Engineer: A glutamate sits on a helix at this site, beside a lysine and a run of small hydrophobic residues. The target is D-aminoacyl-tRNA deacylase 2, and the binder is a nanobody.

The target sequence is: MRAFMADPNSSPLARVVLQQCLHAQLQVKPAEPDCEARWVEIQRGLIIYVCFFKGASEDIIPKMVNTILNVKLSECEDGKYVSILDLPGSILVIPQATLGGKLKGRRMQYHTNIEKEIGLELYSQFVIQCEKQLAANVKCAEAGVVLKHGTYGNRQVLRVDTNGPYTHQIEF

The starting nanobody is: QLQLVESGGGLVQAGGSLRLSCTASGSVERMGWFRQGPGKEREFVAYIFVSDGSTYYADSVKGRFTISRDNAKNTLYLQMNSLKSEDTAVYYCAARAVDSDKGAVWGKGTRVTVSS

The two are predicted to dock like this:
């Protein structure tokens, strides 16, 4: 019938889930007999779970970064919502291919997920561009916030503390 | 405690060149420059990432400014060519220490004045 490659506007190229946190830890390397596990950690900030689909290319990365870093999800003390750049917070980026799952009967299927090597390249560019935007933002630089990220293609233990912020999904 | 010492500011005529330096007292994972012109907010100029040497520039300075680093001296440089009056500002060095959860460290700034 119709191919998704022929009508990209009718199908998403990426899916992200955004979650506010007070603290998060991600194990990026497990413990070994003579080496402790390696963790990355952020304090208050934003966790970005990201999945790329077939048809995605580098062209969507600037739009994704601009959209995600400017969405008004960070709550100020006065109850107003501003972006993570305006109320500076840290960022934890996690590759999450399971966001591409679609339930068929009792099984999750991932037929639209991008091929692993292409996905790794897009993930790396997304992380790089987020880091550049964060590092170049004056408020964020003055606040000293950081970007941390997970490794692509493997399971990583995650620990997250929240004050109950809602989780949001954005498609590109 | 990471400390940053800037130097190299001064008065220069439009079209001229100037080189800023910033020496860090400890290991850093990235270093860069911001600037603040008269009556303006502080703005980003350039960064360099120590691990791979990659650089990032503000659009307003691309092609005119070059950021570089001498790893042995732990010193950041900003070569500023084809200077314009709008480049007049106090230039601040900024850096983040390796494996630090603490924020960026700032220098005290060095003044650059571009005269017509």
């Amino acid at each position: 019938m119709r191919a998704f490659m022929a009508d990209p506007n009718s199908s998403p190229l990426a899916r992200v889930v955004l979650q506010q946190c007070l603290h998060a830890q991600l194990q990026v390397k497990p413990a070994e007999p003579d080496c402790e596990a390696r963790w990355v950690e952020i304090q208050r900030g934003l966790i970005i779970y990201v999945c790329f689909f077939k048809g995605a290319s580098e062209d969507i990365i600037p739009k994704m970064v601009n959209t995600i870093l400017n969405v008004k999800l960070s709550e100020c003390e006065d109850g107003k919502y501003v972006s993570i750049l305006d109320l500076p917070g840290s960022i934890l980026v996690i590759p999450q291919a399971t966001l591409g799952g679609k339930l068929k009967g009792r099984r999750m299927q991932y037929h639209t997920n991008i091929e692993k090597e292409i996905g790794l390249e897009l993930y790396s560019q997304f992380v790089i561009q987020c880091e550049k935007q964060l590092a170049a933002n004056v408020k964020c630089a003055e606040a000293g916030v950081v970007l941390k990220h997970g490794t692509y293609g493997n399971r990583q233990v995650l620990r997250v503390d929240t004050n109950g912020p809602y989780t949001h999904q954005i498609e590109f | 405690q990471l400390q940053l010492v800037e130097s190299g500011g001064g008065l220069v005529q439009a079209g001229g060149s100037l080189r800023l330096s910033c020496t860090a007292s400890g290991s850093v994972e990235r270093m860069g420059w911001f600037r603040q012109g008269p009556g303006k907010e502080r703005e980003f100029v350039a960064y360099i990432f120590v691990s791979d040497g990659s650089t990032y520039y503000a659009d307003s300075v691309k092609g005119r400014f070059t950021i570089s680093r001498d790893n042995a001296k732990n010193t950041l440089y900003l070569q500023m060519n084809s200077l314009k009056s709008e480049d007049t500002a106090v230039y601040y060095c900024a850096a983040r220490a390796v494996d630090s959860d603490k924020g960026a460290v700032w220098g005290k700034g060095t003044r650059v004045t571009v005269s017509s």

Analyst: Structures and effects here are computed by comparing predicted interfaces, not measured. Numbering runs sequentially along each chain, with no antibody scheme. Your glutamate is target Glu131. Nearby, binder Phe34, Phe44, Tyr47 and Trp106 cover target Ala135, Ala136, Val138 and Ala141, while binder Arg42 pairs with target Glu142. Each trial is compared with the best design so far, the reference.

Engineer: What does Gly103Thr do to the binder?

Analyst: It is expected to reduce affinity sharply. The glycine grazes target Gly144, and with threonine the binder cannot be placed reliably. There may be no room for a side chain.

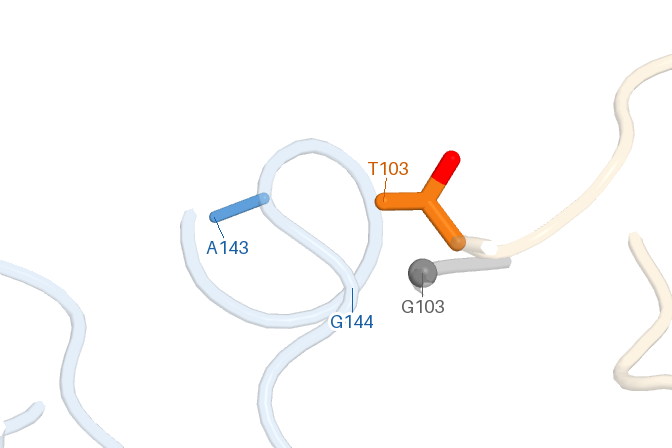
Gly103Thr near target Ala143 and Gly144, with the old side chain gray, the new one orange and target residues blue. Here and below, any dashes link polar atoms that lie close in one sampled model; the description keeps to bonds found in a majority of the models.

Engineer: And Arg96Lys?

Analyst: That is predicted to be helpful, and it becomes the reference. The arginine rests on target Val146 but lies near the like charge of target Lys148. The lysine just brushes target Glu131, so relief of repulsion plausibly outweighs the lost packing.

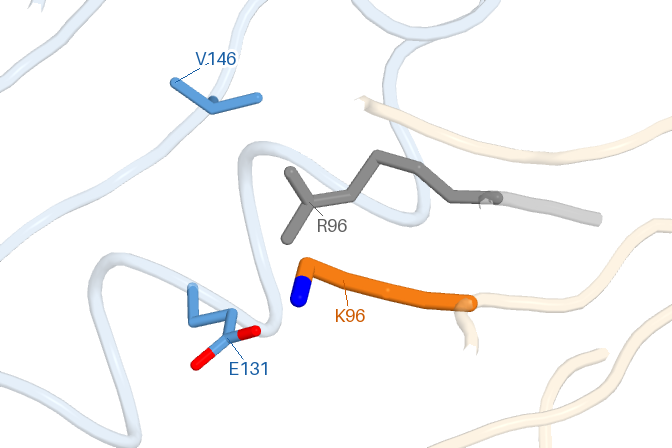
Arg96Lys with target Glu131 and Val146.

Engineer: How does Ser100Trp fare?

Analyst: It is predicted to be very harmful. The serine's backbone hydrogen-bonds to target Lys148, whereas the variant has no dependable pose. The bulky ring might disturb the loop shape behind that bond.

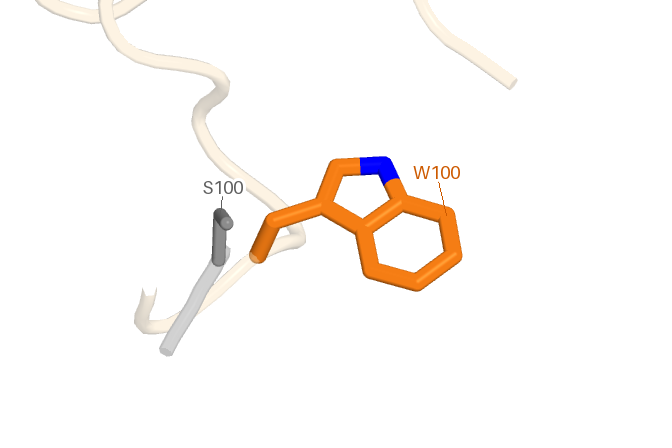
Ser100Trp, laid onto the earlier design's pose.

Engineer: What about Ser54Arg?

Analyst: Expected affinity stays about the same, so the serine remains. Its hydrogen bond to target Lys132 gives way to a glancing contact with target Ile128, and binder Tyr47 loses its packing on target Ala136. Those lost contacts seem dispensable here.

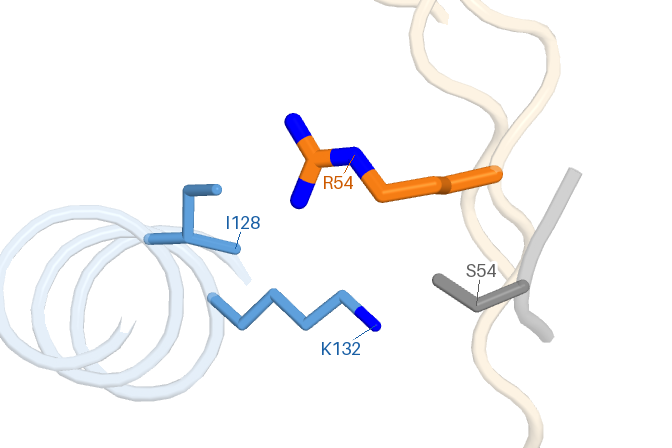
Ser54Arg with target Ile128 and Lys132.

Engineer: What happens with Asp101Trp?

Analyst: A large drop in affinity is expected. The aspartate forms a salt bridge with target Lys148, and with tryptophan no reliable complex emerges. Lost charge and added bulk could both contribute.

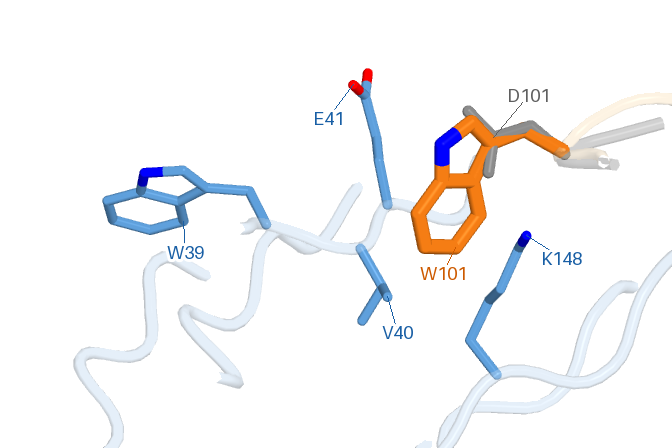
Asp101Trp, laid onto the earlier design's pose, with target Trp39, Val40, Glu41 and Lys148.

Engineer: And Tyr47Gln?

Analyst: It is predicted to be harmless, but brings no gain and is not kept. The ring lies against target Ala135 and Ala136, while glutamine hydrogen-bonds to the backbone of target Lys132. The polar contact may roughly repay the lost packing.

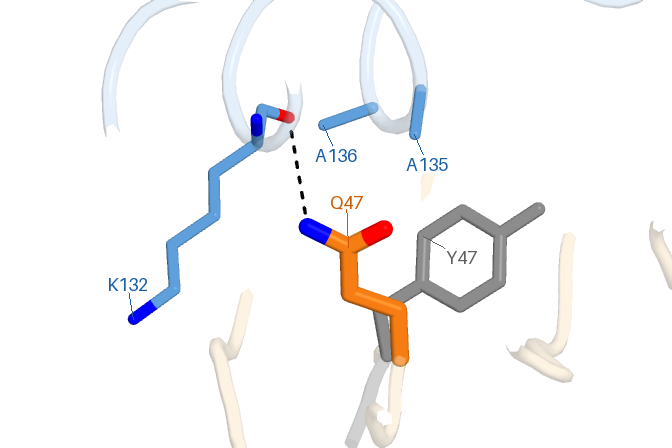
Tyr47Gln with target Lys132, Ala135 and Ala136.

Engineer: What does Glu29Asn do?

Analyst: This substitution is expected to reduce affinity. The binder's glutamate sits near the like charge of target Glu131, which asparagine only skims. Removing repulsion would ordinarily help, so the contacts don't explain this result.

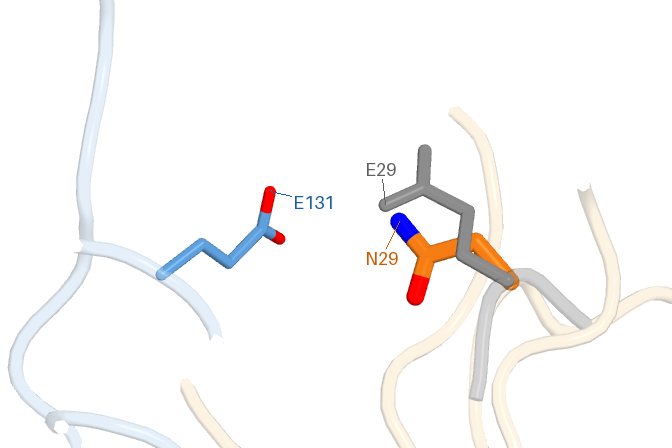
Glu29Asn with target Glu131.

Engineer: How about Phe49Ile?

Analyst: It is predicted to be harmful. Phenylalanine leans on target Lys132, and isoleucine on target Glu131. Binder Glu29 is no longer near that glutamate, binder Arg42 loses its salt bridge to target Glu142, and binder Tyr47 leaves target Ala136. The ring may help seat the whole binding face.

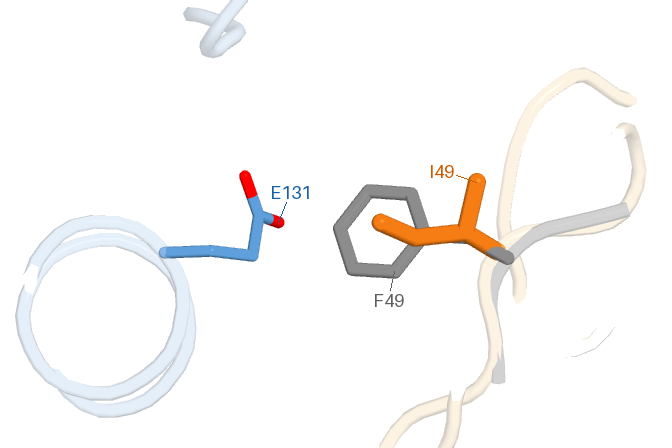
Phe49Ile with target Glu131, the old binder laid onto the new pose.

Engineer: And Asp101Thr?

Analyst: Lower affinity is expected. The salt bridge to target Lys148 disappears, and threonine finds no lasting contact. Since both a small and a large replacement fare worse, the negative charge probably matters.

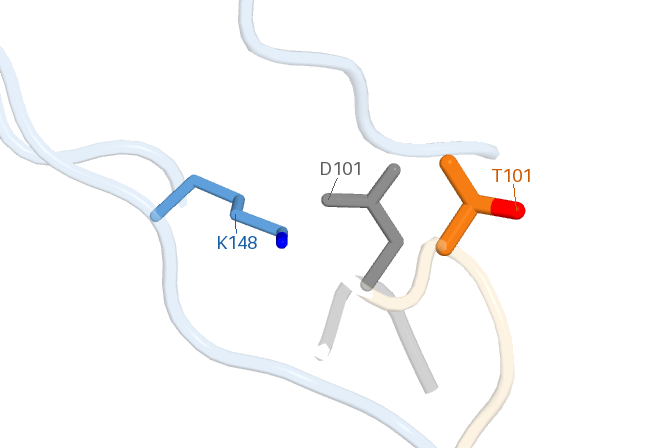
Asp101Thr with target Lys148.

Engineer: What comes of Lys102Glu?

Analyst: The charge reversal is predicted to be harmful. Lysine lightly touches target Val146, and glutamate lightly touches target Gly144 and Val146. Such faint contacts offer no clear reason.

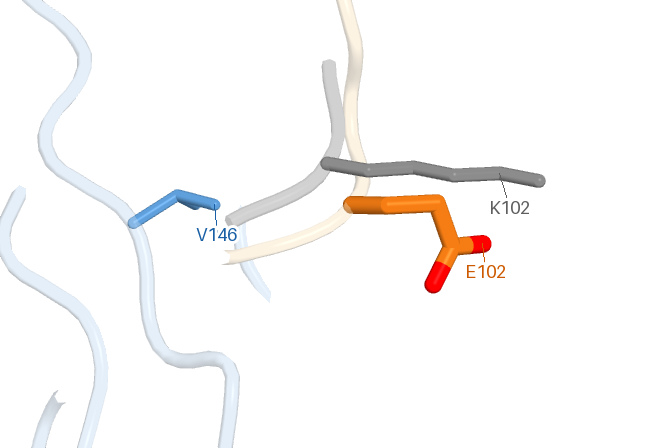
Lys102Glu with target Val146.

Engineer: What does Gly103Thr do now that the reference carries Lys96?

Analyst: It is again expected to reduce affinity, though less steeply. Glycine skims target Gly144, Val145 and Val146, while threonine holds no steady contact. Binder Arg30 trades its salt bridge with target Glu131 for a hydrogen bond to the backbone of target Val145. Binder Phe49 leaves target Lys132, and binder Glu29 parts from target Glu131. Together these suggest that the added side chain shifts the binder.

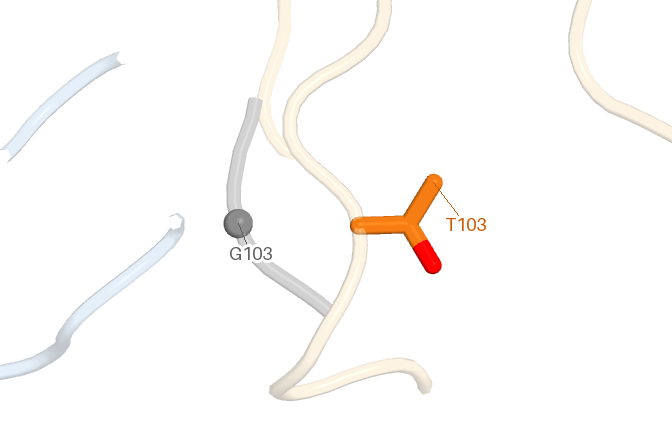
Gly103Thr, with the old binder laid onto the new pose.

Engineer: And Gly103His?

Analyst: That is predicted to be harmful. Where glycine only brushes the target, histidine hydrogen-bonds to the backbone of target Glu142 and rests against target Ala143. The new contacts apparently cannot make up for glycine's small size or backbone freedom.

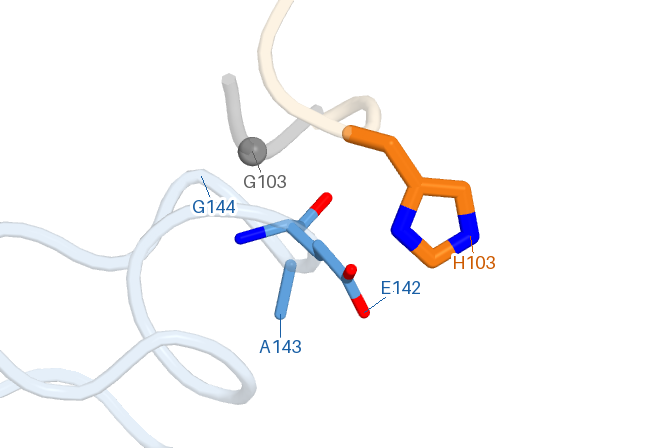
Gly103His with target Glu142, Ala143 and Gly144, the old binder laid onto the new pose.

Engineer: How does Glu29Lys fare?

Analyst: It is expected to reduce affinity greatly, even though a like-charge pairing with target Glu131 becomes a salt bridge. As with asparagine here, the contacts don't account for the loss, and the glutamate stays.

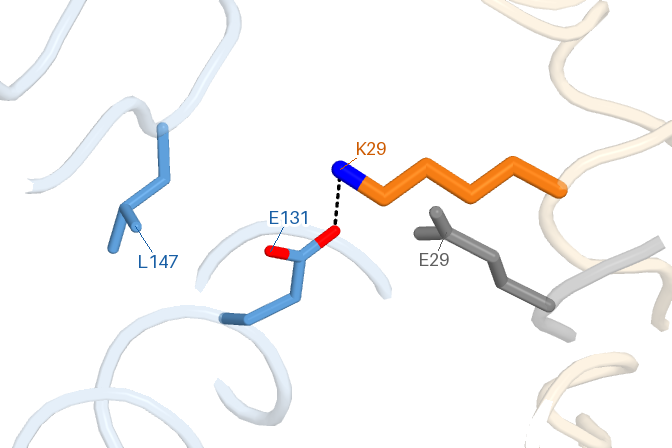
Glu29Lys with target Glu131 and Leu147.

Engineer: What about Ala104Pro?

Analyst: It is expected to enhance affinity, and joins Lys96 in the reference. Alanine has no stable contact, whereas proline nestles against target Ala141. Its ring adds nonpolar contact and may also stiffen the binder's loop in a suitable shape.

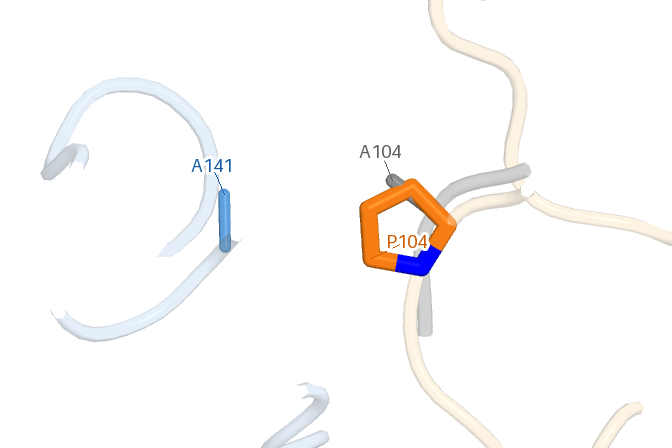
Ala104Pro with target Ala141.

Engineer: And Asp52Tyr?

Analyst: Predicted affinity is essentially unchanged, so the reference stands. Aspartate has no consistent partner in this reference, and tyrosine reaches target Ile128. As with Ser54Arg, touching that residue brings no evident net benefit.

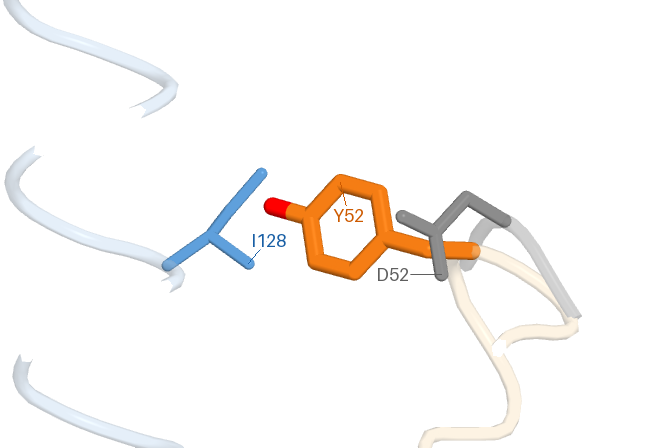
Asp52Tyr with target Ile128.

Engineer: What does Arg30Tyr do?

Analyst: It is predicted to be helpful and is carried forward. Arginine bridges to target Glu131 and lies against target Ala135. Tyrosine keeps the alanine contact, and binder Lys96 takes over the salt bridge. Dividing the work may suit this helix, with a ring over the small side chain and a lysine meeting the charge.

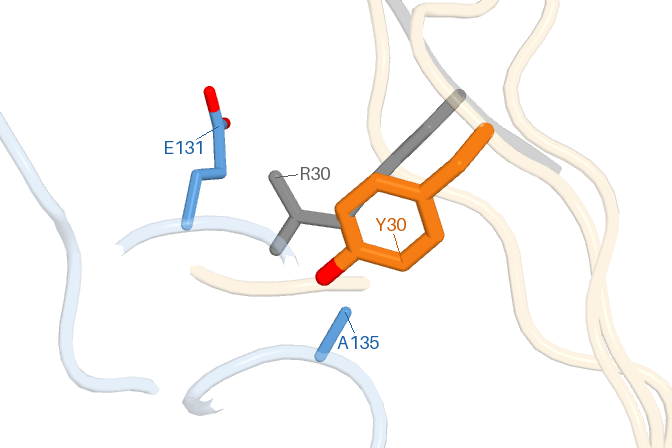
Arg30Tyr with target Glu131 and Ala135.

Engineer: Which design is best overall?

Analyst: Arg30Tyr+Arg96Lys+Ala104Pro, which is expected to enhance affinity greatly over the start and has a confidently modelled interface.

Its sequence is: QLQLVESGGGLVQAGGSLRLSCTASGSVEYMGWFRQGPGKEREFVAYIFVSDGSTYYADSVKGRFTISRDNAKNTLYLQMNSLKSEDTAVYYCAAKAVDSDKGPVWGKGTRVTVSS

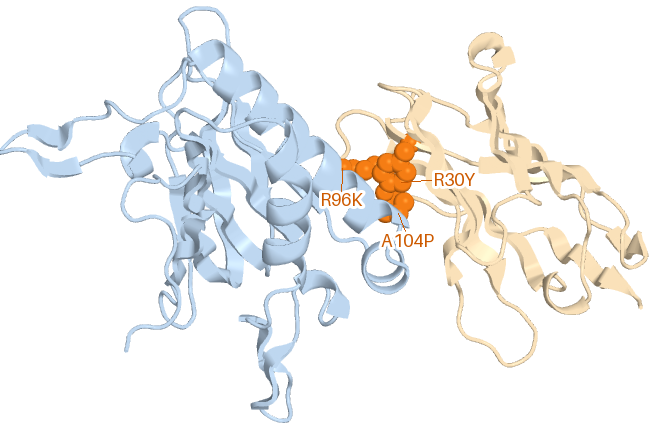
The whole final complex, with the target pale blue, the binder pale orange and side chains that differ from the start as orange spheres.

Engineer: So what does this target want from a binder?

Analyst: The predictions favor rings over its small hydrophobic helix residues. Binder Tyr30, Phe44 and Tyr47 cover target Ala135 and Ala136, although glutamine is tolerated at position 47. Binder Phe34, Pro104 and Trp106 gather on target Ala141, and binder Phe49, better aromatic than branched, lies across target Glu131 and Lys132.

Around that patch, they favor complementary charges: binder Lys96 with target Glu131, binder Arg42 with target Glu142, and binder Asp101 with target Lys148. Binder Asp52 and Ser54 meet target Lys132 in the final model, but each appears replaceable in an earlier reference. Binder position 103 does best as glycine, whose backbone ends up hydrogen-bonded to that of target Gly144.

The predictions disfavor tryptophan at binder positions 100 and 101, reversing the charge of binder Lys102, and swapping binder Glu29 for asparagine or lysine, however attractive the new contact looks.